Engineer: What is the target, and where does the binder sit on it?

Analyst: It is a bacterial protein containing a DUF1844 domain. The site is a helical surface that mixes hydrophobic and polar side chains, bordered by loops. Every structure and binding effect here is a prediction, and nothing is measured.

Engineer: The target's sequence is MTNDKEKEQVEEAYQGASKDALRSIDFPTFILSLASSAQIHLGIVPNPSTGKKEKNNDLARQTIDVISLLEEKTKGNLNKDEEKFLSEILYNLRMIFVEATKSSS

The starting design, a 72-residue minibinder, is SSSSAEETAKILKKLEETLEGLSEIFKLQKEFVKKNFGKDDAEEIIEILKIEYQNQQRMAYISAERKLKALQ

Here is the predicted structure of the unmutated complex.
């Protein structure tokens, strides 16, 4: 587990976006961009645009549903590591979503 | 005073940087989707990504507006 490595990758992508466009992104980075949006809408991670944690369950669900759609559309086309990566991200986001909506009632 | 103008410039610069980052991420997401999915699937996914992108833009503008009002 290398949280520092992920942090460096995000910083490098951010710097490239401020000076030069990124040429392309790969599948894990694409999924992480969506997972990050879901985490922001779940109120777990501060929104970088506002600096605040703000929960929006409808947007969180919408983002999680996009990741679910991607799992369906990539079925049979992912290697074993990619399948596990996507599955674990979805499981974690869904668990957080359920907990968030359970307490809001 | 010039310190209020400096804070305004900081807020607007941060907004510009945020909007550029959002636009670049959305562009890369669209390119990835167009490259890796059939046309109908790509259109469906991109439409949802567009809604998220537009919402993130709105949040960035609202955040900047609130910060500017706080300088008043």
């Amino acid at each position: 587990m290398t949280n520092d490595k992920e942090k460096e990758q995000v910083e490098e992508a951010y710097q490239g976006a401020s000076k030069d466009a990124l040429r392309s992104i790969d599948f894990p980075t694409f999924i992480l961009s969506l997972a990050s949006s879901a985490q922001i809408h779940l109120g777990i991670v501060p929104n970088p645009s506002t600096g605040k944690k703000e929960k929006n369950n409808d947007l969180a669900r919408q983002t999680i549903d996009v990741i679910s759609l991607l799992e369906e559309k990539t079925k049979g086309n992912l290697n074993k590591d990619e399948e596990k990566f996507l599955s674990e991200i979805l499981y974690n986001l869904r668990m957080i979503f359920v907990e968030a909506t359970k307490s809001s009632s | 005073s010039s310190s209020s103008a400096e804070e305004t410039a900081k807020i607007l610069k941060k907004l510009e940087e945020t909007l550029e980052g959002l636009s670049e991420i959305f562009k890369l997401q669209k390119e990835f989707v167009k490259k890796n999915f059939g046309k109908d699937d790509a259109e469906e996914i991109i439409e949802i990504l567009k809604i998220e992108y537009q919402n993130q833009q709105r949040m960035a503008y609202i955040s900047a507006e609130r910060k500017l009002k706080a300088l008043q």

What happens with Gln29 to Arg, in the binder's first helix?

Analyst: That edit is computed to be unfavorable. Gln29 lies against the target's Phe30 and hydrogen-bonds to Ser33. Arginine keeps both and reaches the target's Leu34 and Ser37. Elsewhere, binder Met59 meets target Thr50, while binder Thr18 leaves target Ser49. These contacts don't clearly explain the setback, and the starting design stays.

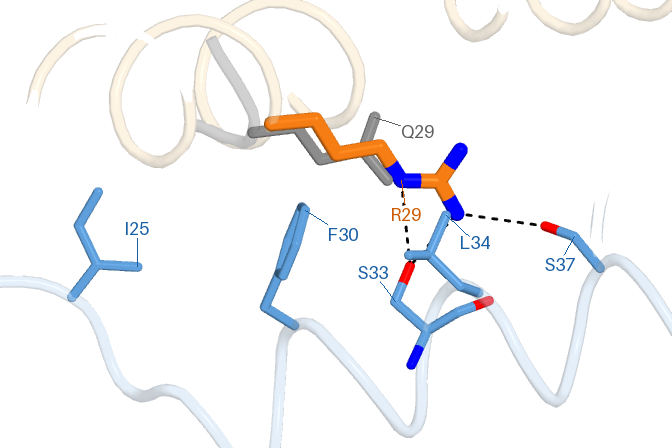
Gln29 to Arg near target Phe30, Ser33, Leu34 and Ser37, with the old side chain gray, the new one orange and target residues blue. Only one of the repeated predictions is pictured each time, with dashes for its possible hydrogen bonds; only those that persist from model to model count as bonds in the text.

Engineer: And Glu52 to Leu, in the second helix?

Analyst: It is computed to be strongly unfavorable. Glu52 rests against the target's His41 and hydrogen-bonds to it, whereas the mutant has no reliable predicted placement. Leucine cannot make that bond, which may matter in this arrangement.

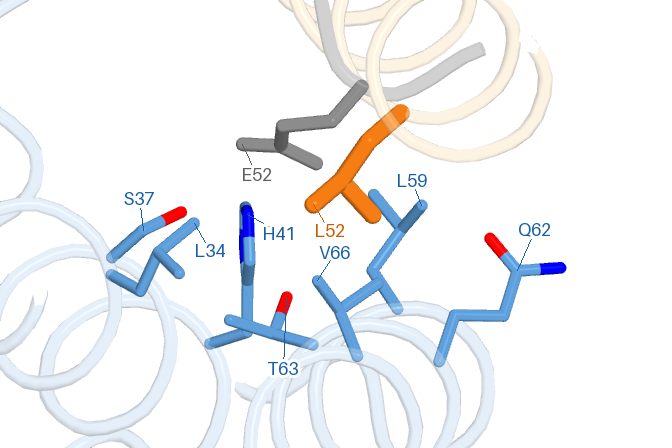
Glu52 to Leu, with target His41, Gln62, Thr63 and Val66.

Engineer: What about Leu28 to Met, in the first helix?

Analyst: This mutant, too, is computed to be highly unfavorable. Leu28 nestles against the target's Leu22, Ser24 and Ile25, and with methionine the binding position becomes uncertain. A branched side chain may fit there better than a flexible one.

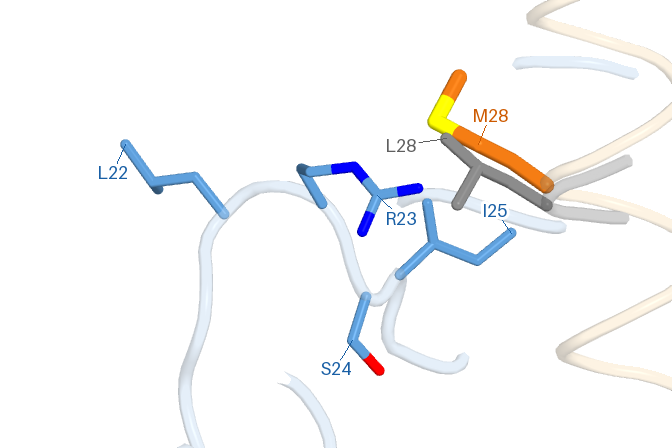
Leu28 to Met beside target Leu22, Ser24 and Ile25.

Engineer: Suppose Gln29 to Arg comes with Ile48 to Ala, in the second helix.

Analyst: Together they are computed to be favorable, giving the best design so far. Arg29 again spans the target's Phe30, Leu34, Ser33 and Ser37. Ile48 sits against target Gln62 and Val66, while alanine only grazes Val66 and Leu69. Binder Ile45 gains target Leu69, and binder Leu49 gains target Val66. Binder Glu52 trades target His41 for a hydrogen bond to Thr63, and binder Leu28 loses target Ile25.

Since Arg29 alone is a setback, Ala48 makes the difference in this pairing, perhaps by letting the helix settle differently. Its effect without Arg29 is unknown.

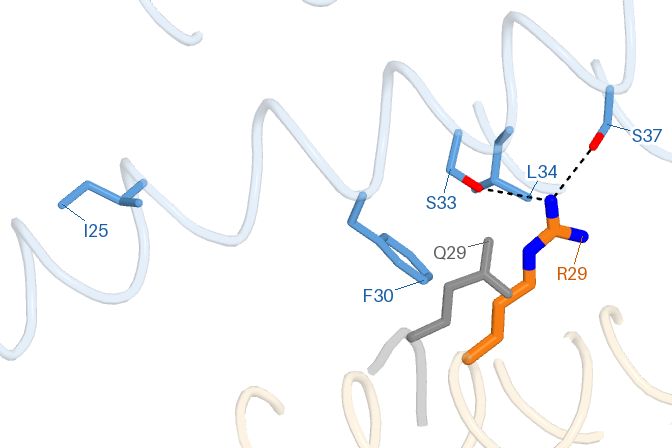
Gln29 to Arg, with target Phe30, Ser33, Leu34 and Ser37.

Engineer: With both carried forward, how does Asn55 to Asp in the second helix fare?

Analyst: The swap is computed to be unfavorable, so Asn55 stays. Both side chains hydrogen-bond to the target's Gln62, and aspartate also touches its Leu59. The contacts offer no clear reason for the decline.

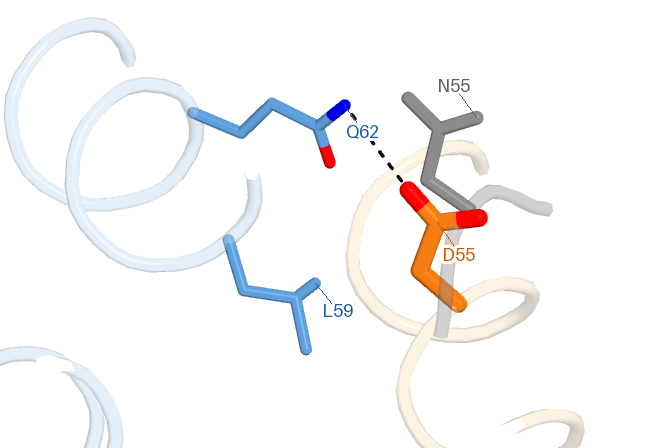
Asn55 to Asp near target Leu59 and Gln62.

Engineer: What of Glu44 to Tyr with Ile45 to Val, earlier in that helix?

Analyst: By a wide margin, the pair is computed to be unfavorable. Glu44 touches the target's Leu69 and forms a salt bridge with Lys73, while Ile45 covers Leu69, Leu70 and Lys73. The mutant cannot be placed with confidence. Tyrosine removes a charge and valine shortens a hydrophobic side chain, so either could be responsible.

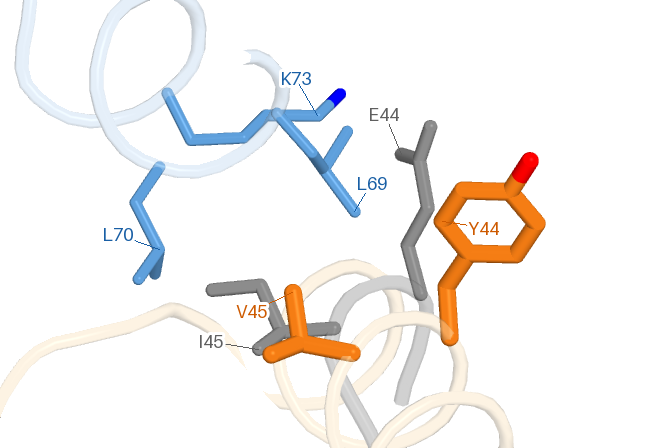
Glu44 to Tyr and Ile45 to Val, with target Leu69, Leu70 and Lys73.

Engineer: And Phe26 to Tyr with Arg29 to Leu, in the first helix?

Analyst: That combination is computed to be very unfavorable, and its docking is uncertain. Phe26 has no consistent target contact to lose, but leucine cannot replace Arg29's hydrogen bonds to the target's Ser33 and Ser37. That is a plausible cause, though the edits aren't separated.

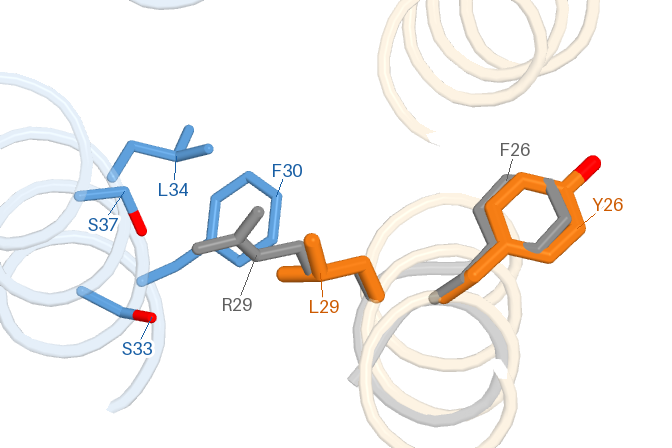
Arg29 to Leu and Phe26 to Tyr, overlaid on the earlier design's pose, with target Phe30, Ser33, Leu34 and Ser37.

Engineer: How about Asp41 to Trp, in the second helix?

Analyst: Tryptophan there is computed to be sharply unfavorable. It still touches the target's Lys73, but aspartate's salt bridge disappears, and binder Phe37 and Ile45 lose contact with that lysine. A small acid probably both complements the charge and leaves room for its neighbors.

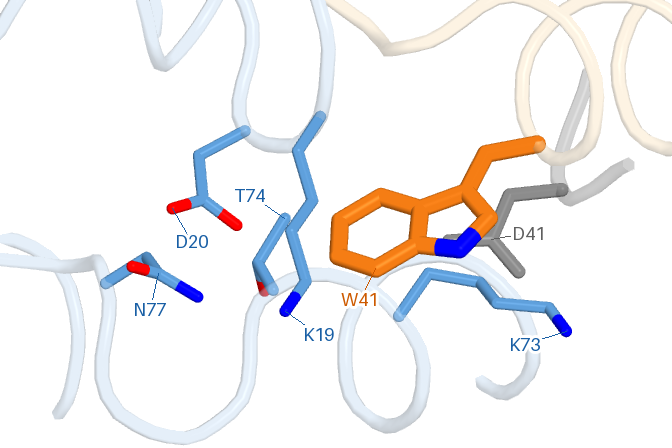
Asp41 to Trp near target Lys73 and Thr74.

Engineer: What comes of Glu52 to Lys with Gln56 to Ser?

Analyst: The result is computed to be heavily unfavorable. In the best design so far, Glu52 hydrogen-bonds to the target's Thr63, and Gln56, a turn along, bonds to target His41 and touches Leu59. No dependable complex emerges for the mutant. Lysine may suit the spot poorly, or serine may be too short to reach the histidine.

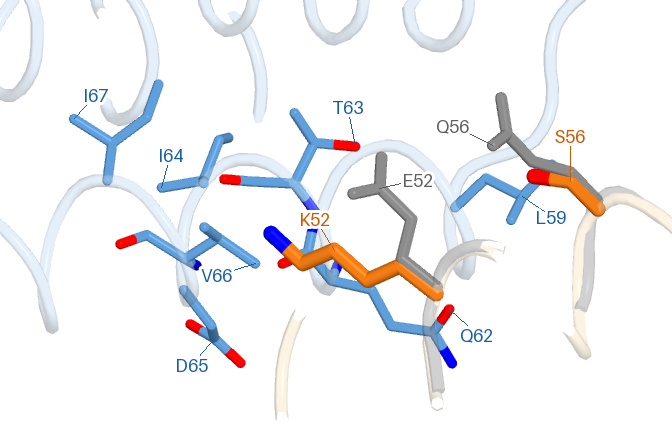
Glu52 to Lys and Gln56 to Ser, overlaid on the earlier design's pose, with target Leu59, Gln62 and Thr63.

Engineer: And Arg29 to Met by itself?

Analyst: Alone, it is computed to be strongly unfavorable, leaving the binder's position unresolved. Methionine could in principle cover the target's Phe30 and Leu34, but it lacks arginine's hydrogen-bond donors for Ser33 and Ser37. This suggests that hydrophobic contact is not enough here.

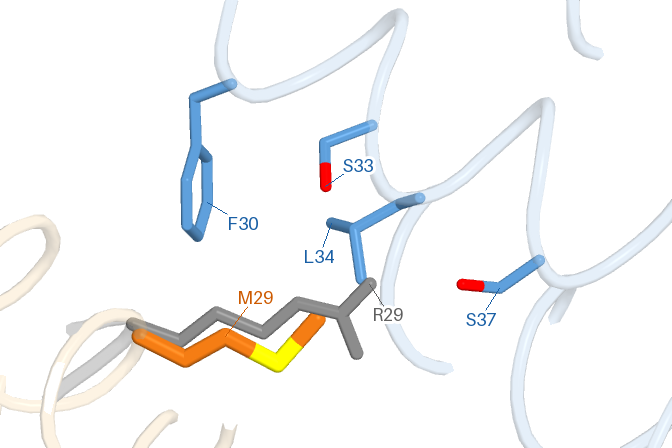
Arg29 to Met, overlaid on the earlier design's pose, with target Phe30, Ser33, Leu34 and Ser37.

Engineer: What about Arg29 to Asn with Phe32 to Val, a turn along?

Analyst: These edits are computed to be very unfavorable, with no trustworthy placement. Asparagine is polar but may not reach the target's serines. Valine is much smaller than the ring that lies against target Asp26, Phe27 and Phe30. The cost can't be divided between them.

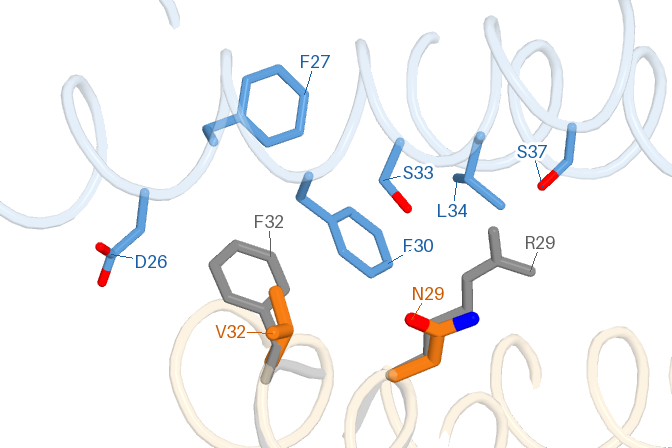
Arg29 to Asn and Phe32 to Val, overlaid on the earlier design's pose, with target Asp26, Phe27, Phe30, Ser33 and Ser37.

Engineer: How does Glu52 to Leu do with Arg29 and Ala48 present?

Analyst: Here it is computed to be favorable, and it joins the best design so far. Leucine gives up glutamate's hydrogen bond to the target's Thr63 but keeps touching that residue. In the starting design, Glu52 engages target His41, a role that now falls to binder Gln56. That may free position 52 for a nonpolar side chain, which is cheaper to bury.

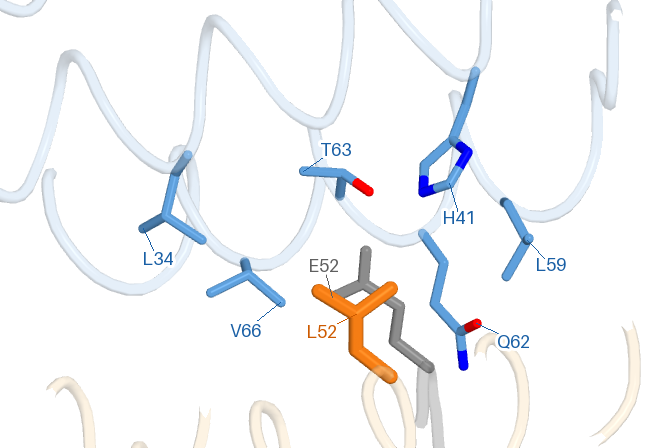
Glu52 to Leu, with target His41, Gln62, Thr63 and Val66.

Engineer: And Glu31 to Leu, in the first helix?

Analyst: A large effect, computed to be unfavorable. Glu31 has no lasting contact with the target, yet the mutant has no convincing docked arrangement. The contacts don't explain this, and Glu31 stays.

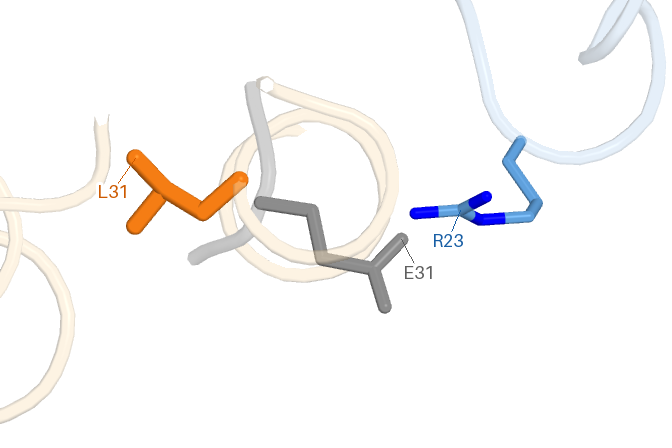
Glu31 to Leu, overlaid on the earlier design's pose, with target Arg23.

Engineer: What does Gln56 to Glu do?

Analyst: It is computed to be favorable and is carried forward. Glutamate keeps glutamine's hydrogen bond to the target's His41 and its contact with Leu59, and it also rests against the histidine. A carboxylate of the same reach may be a better partner for that ring.

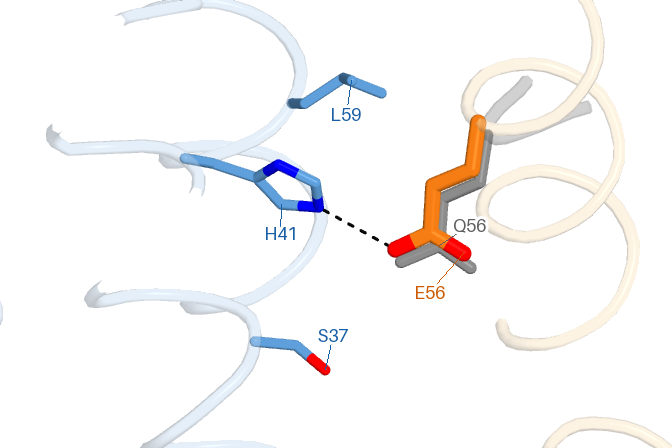
Gln56 to Glu near target Ser37, His41 and Leu59.

Engineer: And Ile51 to Arg, in the second helix?

Analyst: That one is computed to be about neutral, so Ile51 remains. Either side chain merely brushes the target's Gln62, although binder Leu52 gains contact with it in the mutant. Position 51 seems peripheral.

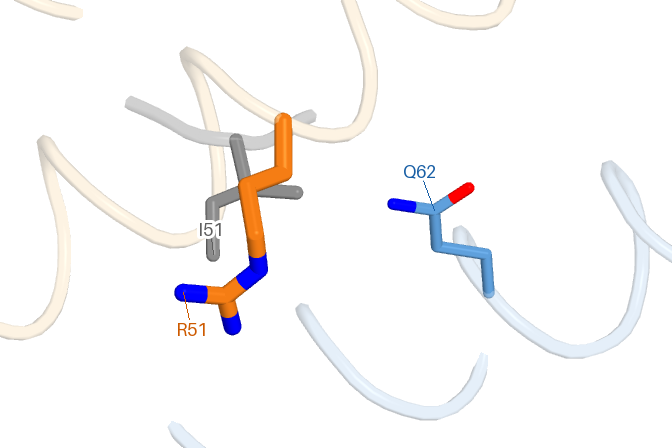
Ile51 to Arg beside target Gln62.

Engineer: What about Thr18 to Glu in the first helix, with Tyr61 to Arg in the second?

Analyst: As a pair they are computed to be favorable, and both enter the best design so far. Glu18 keeps threonine's contact with the target's loop residue Ser49 and adds a hydrogen bond to Asn47, despite approaching the like-charged target Glu54. Neither tyrosine nor arginine at 61 steadily touches the target, and binder Phe37 loses target Lys73. The new bond may help, but neither edit can be credited alone.

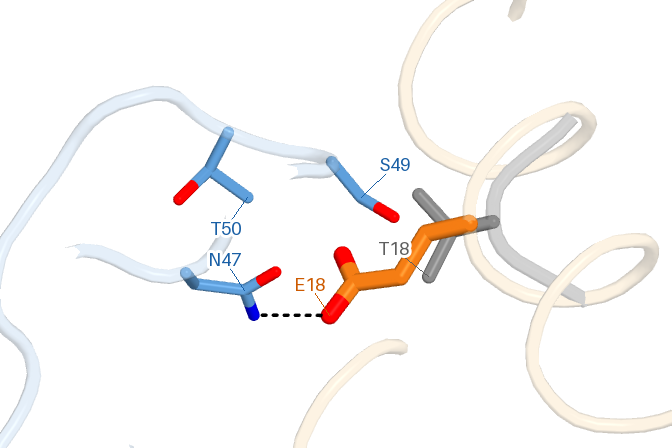
Thr18 to Glu, with target Asn47, Ser49 and Thr50.

Engineer: And Asn55 to Asp with Ser63 to Asn, both in the second helix?

Analyst: The combination is computed to be essentially neutral and isn't kept. Asp55 retains asparagine's hydrogen bond to the target's Gln62 and adds close contact with it. Serine or asparagine at 63 only skims target Glu54. Either the second edit or the changed background could explain why Asp55 shows no cost here.

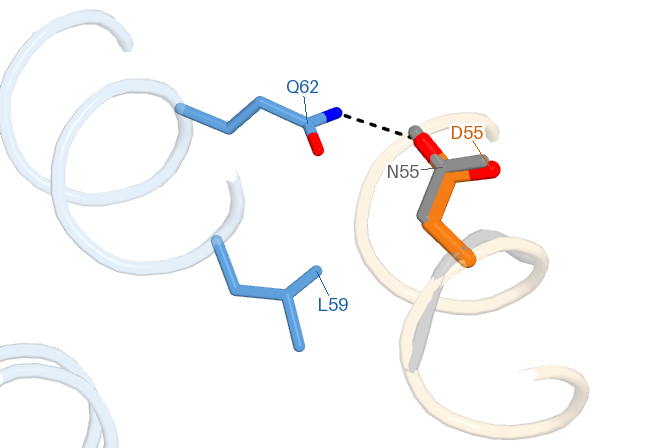
Asn55 to Asp, with target Leu59 and Gln62.

Engineer: Which design is best overall?

Analyst: The one with Glu18, Arg29, Ala48, Leu52, Glu56 and Arg61. It is computed to be far more favorable than the start, with a confidently modelled interface. Its sequence is SSSSAEETAKILKKLEEELEGLSEIFKLRKEFVKKNFGKDDAEEIIEALKILYQNEQRMARISAERKLKALQ

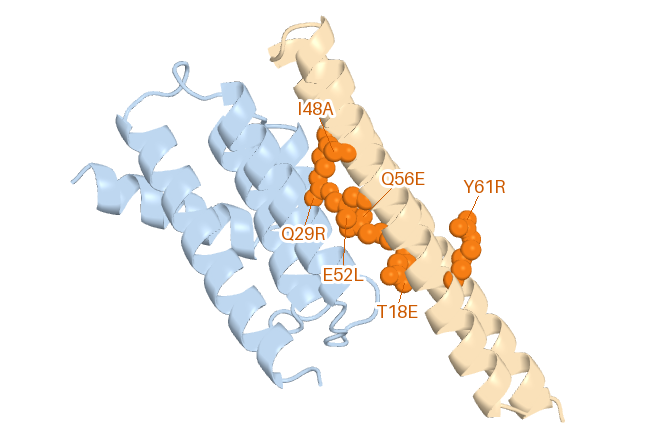
The final complex, with the target pale blue, the binder pale orange and side chains that differ from the start as orange spheres.

Engineer: So what does this target want from a binder?

Analyst: The predictions favor hydrophobic cover with well-placed polar partners. Binder Phe32 and Val33 cover target Phe30, while Phe37, Ile45 and Leu49 cover the stretch from target Val66 to Thr74. Position 29 suits a long hydrogen-bond donor that reaches target Ser33 and Ser37, with arginine favored when paired with a small residue at 48. That pairing also lets leucine at 52 sit favorably against target Thr63.

Acids at binder positions 41 and 44 pair with target Lys73, and glutamate at 56 suits target His41. Binder Asn55 bonds to target Gln62, and binder Glu18 to target Asn47, though that glutamate's own contribution is uncertain.

The predictions argue against nonpolar side chains at binder position 29, a bulky aromatic at 41, methionine at 28 and leucine at 31. They also disfavor leucine at 52 while the glutamate there is the partner of target His41, so each edit needs judging alongside its neighbors.